Biochemist: The target is the catalytic domain of chicken poly [ADP-ribose] polymerase 1, a DNA repair enzyme, and the design is an 82-residue minibinder.

Target sequence: DPIDINYEKLRTDIKVVDKDSEEAKIIKQYVKNTHAATHNAYDLKVVEIFRIEREGESQRYKPFKQLHNRQLLWHGSRTTNFAGILSQGLRIAPPEAPVTGYMFGKGIYFADMVSKSANYCHTSQADPIGLILLGEVALGNMYELKNASHITKLPKGKHSVKGLGKTAPDPTATTTLDGVEVPLGNGISTGINDTCLLYNEYIVYDVAQVNLKYLLKLKFNYKTSLW

Starting binder: GEEETADFIKDTWRRFLRSEDPAELSAAIDVVDRLRKEAKAAGSAVLEQIALIVLNGLLDRRRLVIEDNIRERFGLPPLIQR

Where does the binder sit?

Structural biologist: Its third helix lies across the target's strand residues I14, F50 and L131 and helical residues T79, T80, F82 and A83. Its first helix reaches the target's K9, T12, A83 and S87. Every structure and outcome here reflects a computed prediction of the interface, not a laboratory measurement.

Biochemist: The starting design is the running best. What happens with W13Q in the binder's first helix and L52E in its third?

Structural biologist: Predicted affinity is lower. W13 rests against target A83 and hydrogen-bonds to target S87, while L52 only grazes target K217. The candidate cannot be placed reliably. Losing hydrophobic surface may be the cost, but neither mutation is isolated.

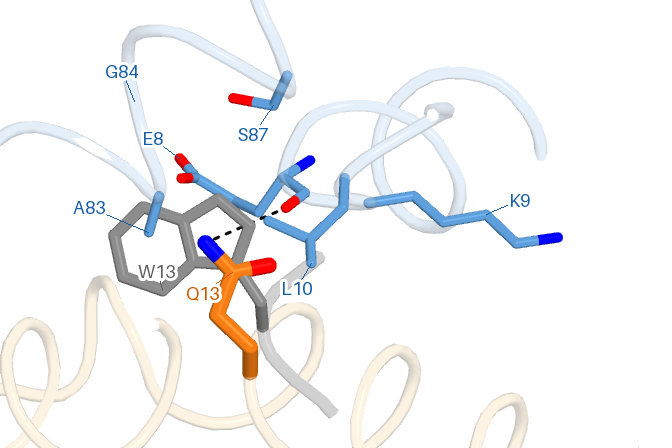
W13Q near target L10, A83 and S87, with the old side chain gray, the new one orange and target residues blue. These views use one predicted model apiece and draw its polar contacts as dashes; only those that persist from model to model count as bonds in the text.

Biochemist: What about K10R, W13R and N56H?

Structural biologist: Together they give far lower predicted affinity. Besides the tryptophan, they replace K10, which hydrogen-bonds to the backbone of target T12, and N56, which lies against target T79 and T80. No trustworthy pose shows what the replacements do.

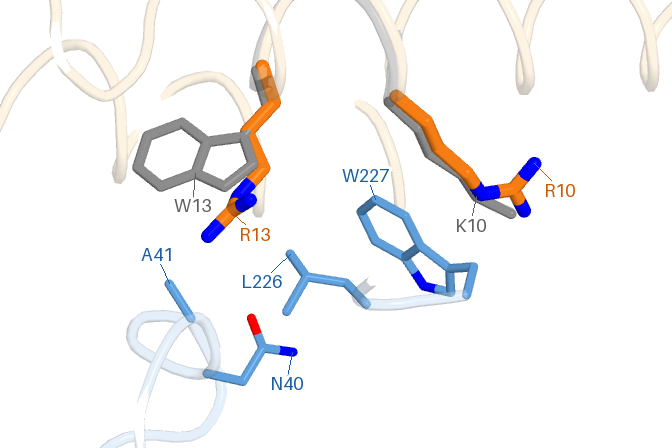
W13R and K10R, with the old binder laid onto the new pose near target N40, A41, L226 and W227.

Biochemist: And K10S with R18Y, in the loop after the first helix?

Structural biologist: Predicted affinity is about the same, so the running best stays. Serine trades the bond to target T12 for contact with target L10, and Y18 hydrogen-bonds to target E8, where arginine had no steady partner. Gains and losses may cancel.

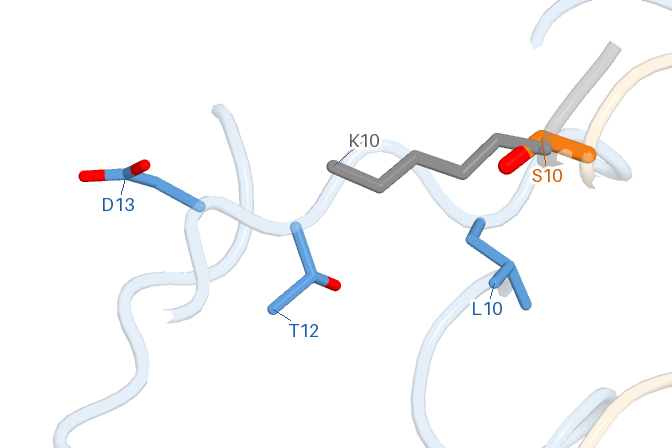
K10S beside target L10, T12 and D13.

Biochemist: How does the candidate with D7E, A45E and N56H fare?

Structural biologist: Its predicted affinity is far lower, and its placement is uncertain. Originally D7 has no steady contact, A45 touches target E48, and N56 meets target T79 and T80. N56H has now appeared in two large drops, which is suspicious but not conclusive.

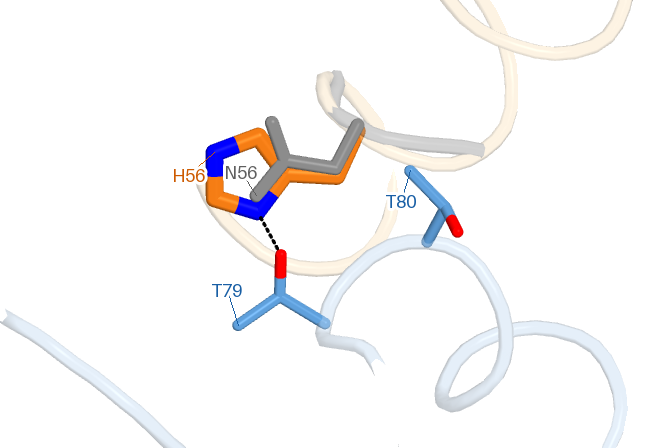
N56H beside target T79 and T80.

Biochemist: What does V46M do alone?

Structural biologist: It sends predicted affinity far lower. This third-helix valine nestles against target I14, K15, V16 and F50, and with methionine no dependable pose emerges. I infer that this strand surface suits a short, branched side chain better than a long one.

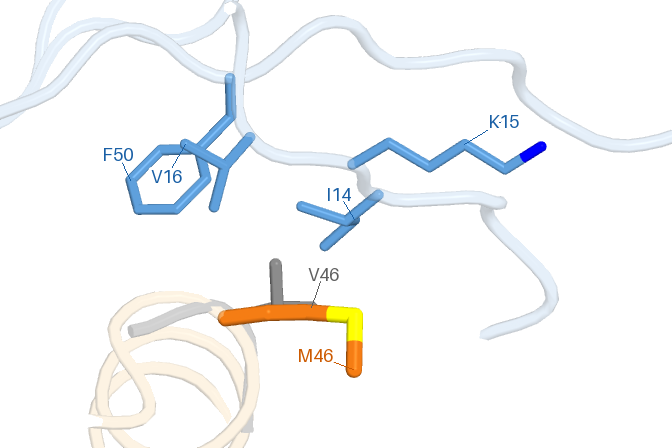
V46M among target I14, K15, V16 and F50.

Biochemist: Suppose W13Y is paired with A45L?

Structural biologist: Predicted affinity is again far lower, with no reliable placement. Tyrosine may not reproduce tryptophan's fit at target A83 and S87, or leucine may fit poorly beside target E48. The pair cannot separate those possibilities.

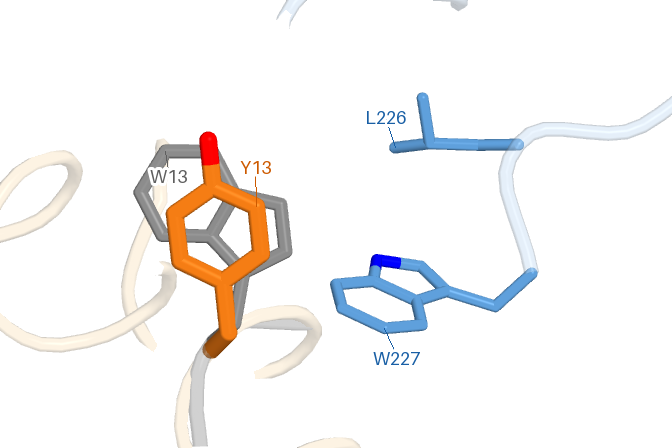
W13Y, with the old binder laid onto the new pose near target L226 and W227.

Biochemist: What about D7E, R14G and L52Y?

Structural biologist: Predicted affinity is far higher, and this becomes the running best. E7, a carbon longer than aspartate, forms a salt bridge with target K9. Glycine only brushes the target loop where arginine leaned on that lysine. Y52 lies against target T79 and L131, whereas leucine hardly reached the target. Binder W13 also gains contact with target L10. The charge pair and broad aromatic ring plausibly help, but no single mutation can take the credit.

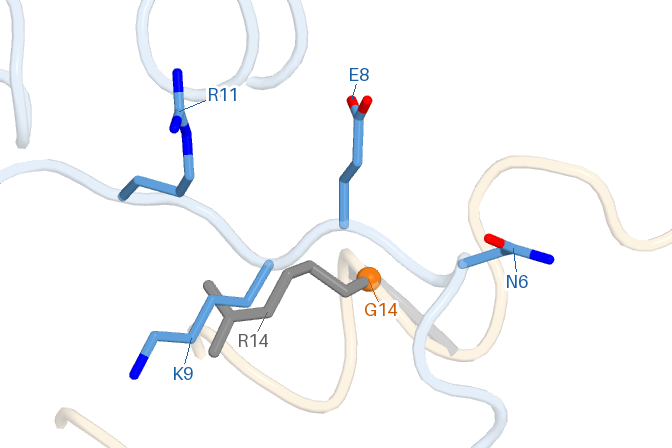
R14G near target N6, E8, K9 and R11.

Biochemist: On that background, what does D60E do?

Structural biologist: It leaves predicted affinity essentially unchanged and is not kept. Either acid touches target T80 from the third helix, so the extra length seems to matter little.

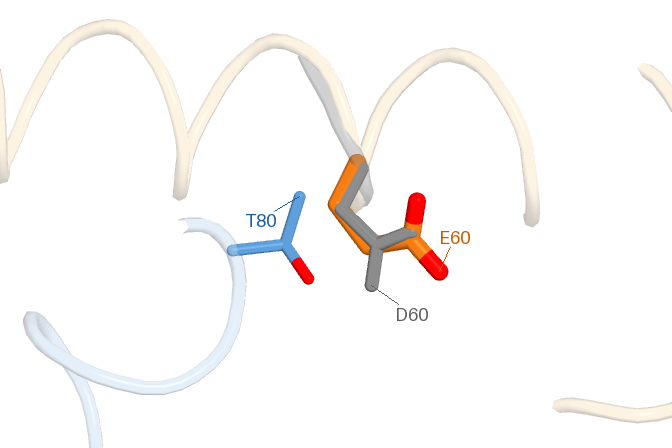
D60E beside target T80.

Biochemist: And E7D with G14L?

Structural biologist: That candidate has far lower predicted affinity. D7 pairs with target R11 instead of target K9, and leucine presses against the target's E8, K9 and L10. The shifted salt bridge or the added bulk could be responsible; extra contact evidently guarantees nothing.

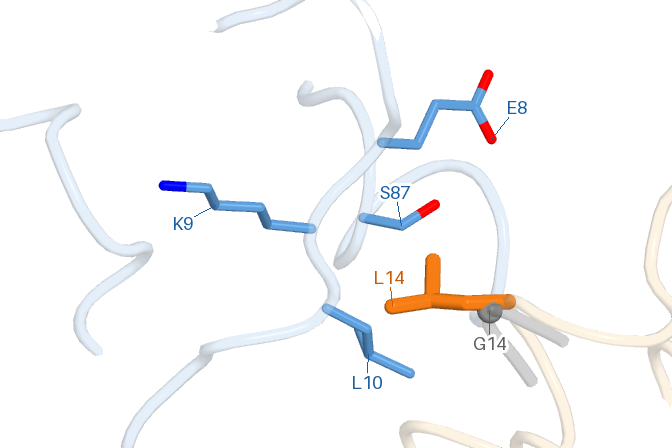
G14L near target E8, K9, L10 and S87.

Biochemist: What about G14A by itself?

Structural biologist: Predicted affinity is probably lower, so glycine stays. The added methyl group meets target E8 and K9, while binder W13 loses contact with target L10. Alanine may disturb its neighbor's fit, though the result is uncertain.

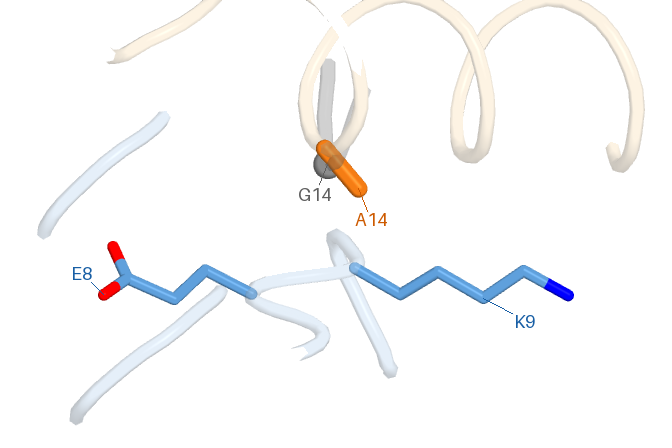
G14A beside target E8 and K9.

Biochemist: In the third helix, how does Q49I fare?

Structural biologist: Predicted affinity is higher, and the mutation joins the running best. Glutamine touches target F50 and L215; isoleucine keeps only the phenylalanine, but a nonpolar side chain probably suits that ring better. Nearby, binder E48 gains a salt bridge with target K217, Y52 reaches target I129, and N56 hydrogen-bonds to target T79.

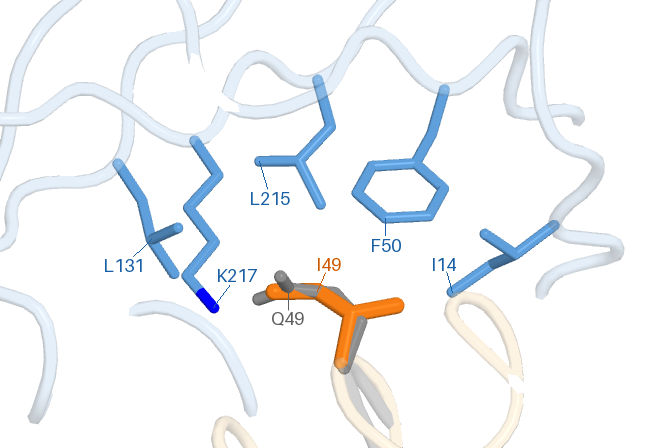
Q49I among target I14, F50, L131, L215 and K217.

Biochemist: What about F16Y and L17S, where the first helix runs into the loop?

Structural biologist: They give slightly higher predicted affinity, and both carry forward. Neither ring at position 16 contacts the target steadily. Serine mostly gives up leucine's contact with target E8, which binder R18 now meets. The contacts do not clearly explain this small gain.

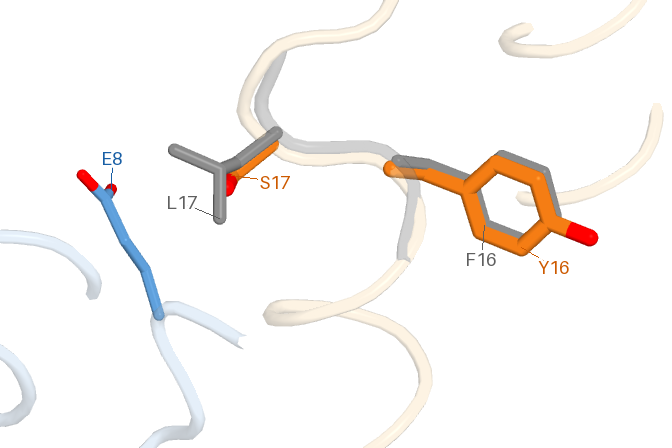
L17S and F16Y, shown with target E8.

Biochemist: And W13H, G14W and N56Y together?

Structural biologist: Predicted affinity comes out far lower. Histidine still touches target A83 but lacks tryptophan's contact with target L10 and its hydrogen bond to the backbone of target E8. W14 leans on target E8 and K9, Y56 stays against target T79 and T80, and binder D11 loses its salt bridge to target K9. A disrupted fit along the first helix is one plausible cause.

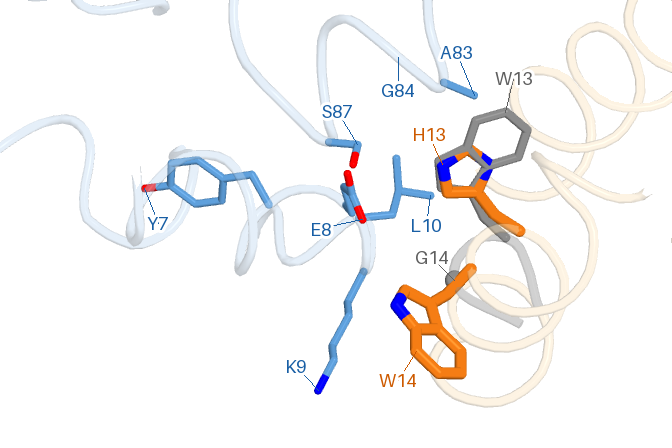
W13H and G14W near target E8, K9, L10 and A83.

Biochemist: What comes of A45P with I49V?

Structural biologist: There is no clear change in predicted affinity, and neither is kept. Proline retains alanine's contacts with target E48 and F50 and adds target V16. Valine, like isoleucine, meets target F50, so the packing seems largely preserved.

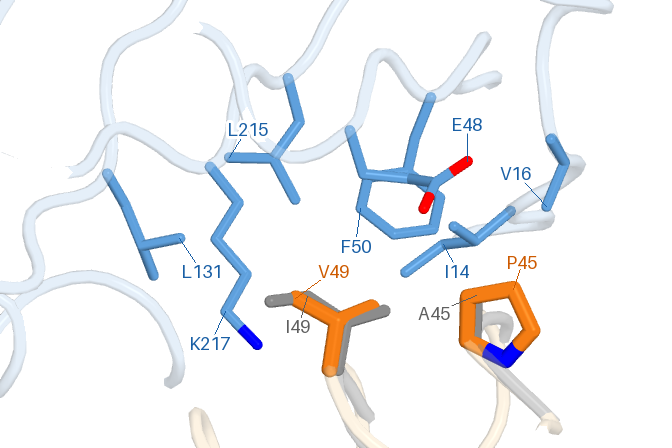
A45P and I49V near target V16, E48 and F50.

Biochemist: How about G14K, S17D and V54W?

Structural biologist: Predicted affinity is far lower. K14 merely skims target K9, and D17 has no steady partner. In the third helix, V54 scarcely reaches target L10, but tryptophan presses on the target's N6, K9 and L10. Binder K10 and W13 both lose their hydrogen bonds to the target backbone, perhaps because the large ring displaces that loop, though it is not tested alone.

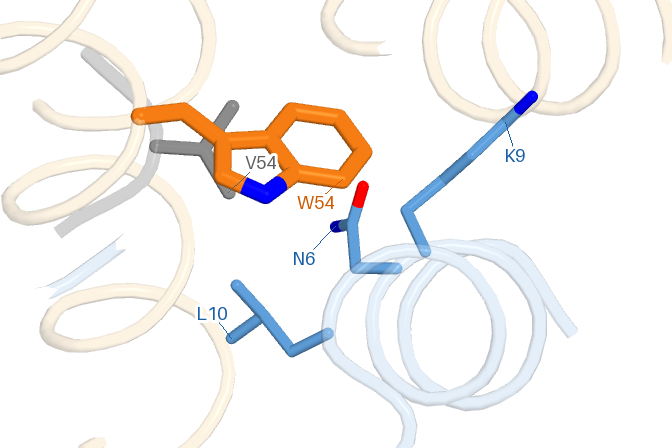
V54W beside target N6, K9 and L10.

Biochemist: What does I49V do on its own?

Structural biologist: Predicted affinity holds about level, and isoleucine stays. Both residues contact target F50, suggesting that either branched, nonpolar side chain serves here.

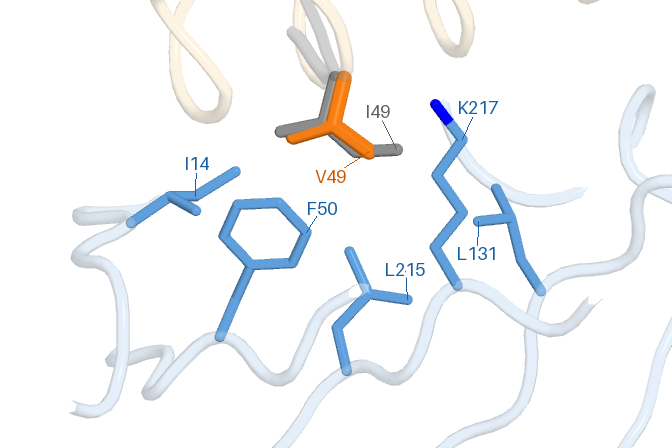
I49V among target I14, F50, L131, L215 and K217.

Biochemist: And I49V combined with N56E and I70A?

Structural biologist: Predicted affinity is much the same, so the running best stands. Valine keeps target F50. E56 hydrogen-bonds to target T79 but gives up asparagine's contact with target T80, perhaps an even exchange. Position 70, farther along the third helix, has no steady target contact either way.

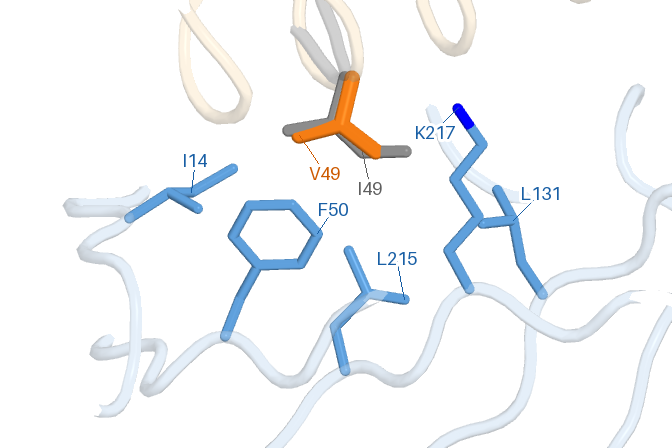
I49V shown with target I14, F50 and L131.

Biochemist: What happens with G14R?

Structural biologist: It barely moves predicted affinity and is not kept. Arginine lies along target Y7, E8 and K9, while the salt bridge from binder D11 and the backbone bond from W13 disappear. So position 14 need not be tiny, and the earlier large gain may owe more to D7E or L52Y than to R14G.

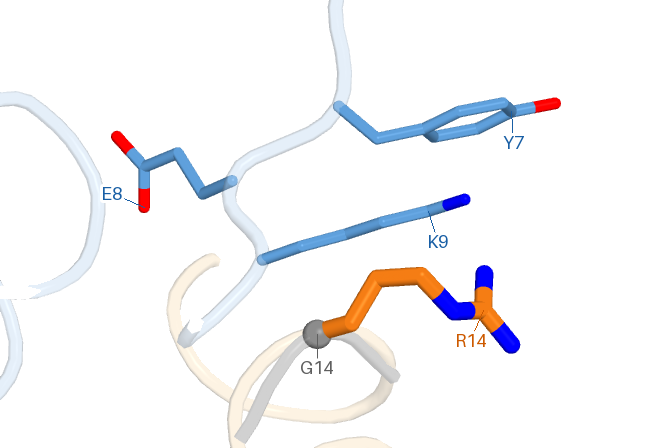
G14R beside target Y7, E8 and K9.

Biochemist: And A45E alone?

Structural biologist: Predicted affinity is about unchanged, and alanine stays. Glutamate keeps the contacts with target E48 and F50, despite bringing two negative charges together. That suggests A45E did not by itself cause the drop seen alongside D7E and N56H, although the background differs.

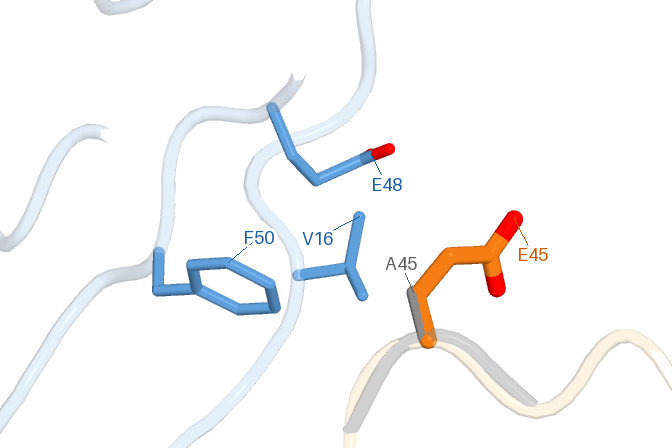
A45E near target V16, E48 and F50.

Biochemist: Which candidate is best overall?

Structural biologist: The one carrying D7E, R14G, F16Y, L17S, Q49I and L52Y. Its predicted affinity is far higher than the starting design's, and its interface is modelled with confidence.

Final binder: GEEETAEFIKDTWGRYSRSEDPAELSAAIDVVDRLRKEAKAAGSAVLEIIAYIVLNGLLDRRRLVIEDNIRERFGLPPLIQR

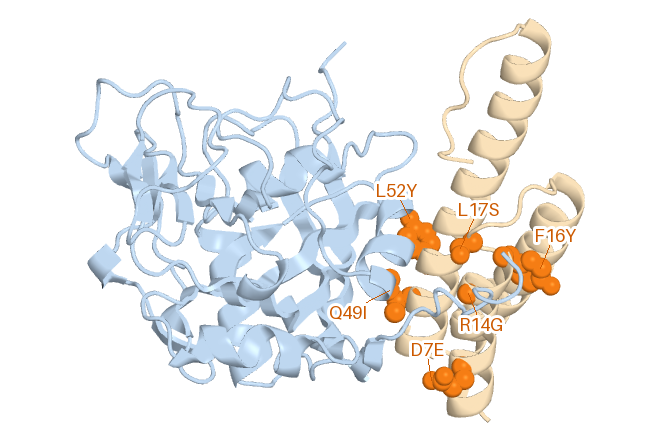
The whole final complex, with the target pale blue, the binder pale orange and side chains that differ from the start as orange spheres.

Biochemist: So what does this target want from a binder?

Structural biologist: The predictions favor a nonpolar face on the third helix: compact V46 against target I14 and K15, isoleucine or valine at 49 against target F50, and I53 against target F82, A83 and L131. The favored design also spreads aromatic Y52 across target T79, I129 and L131, with polar N56 and D60 beside target T80.

On the first helix, they favor tryptophan at 13, spanning target L10 and A83. Every candidate replacing it has lower predicted affinity, though always with other mutations present. Around it, K10 hydrogen-bonds to the backbone of target T12, acidic E7 and D11 pair with target K9, and R18 in the loop pairs with target E8.

Binder positions 45, 60 and 70 tolerate some change. Position 14 accepts glycine or arginine, while alanine is probably less suitable. The predictions argue most directly against methionine at 46. From combined mutations only, they also suggest avoiding bulky hydrophobic residues at 14, tryptophan at 54, and histidine or tyrosine at 56.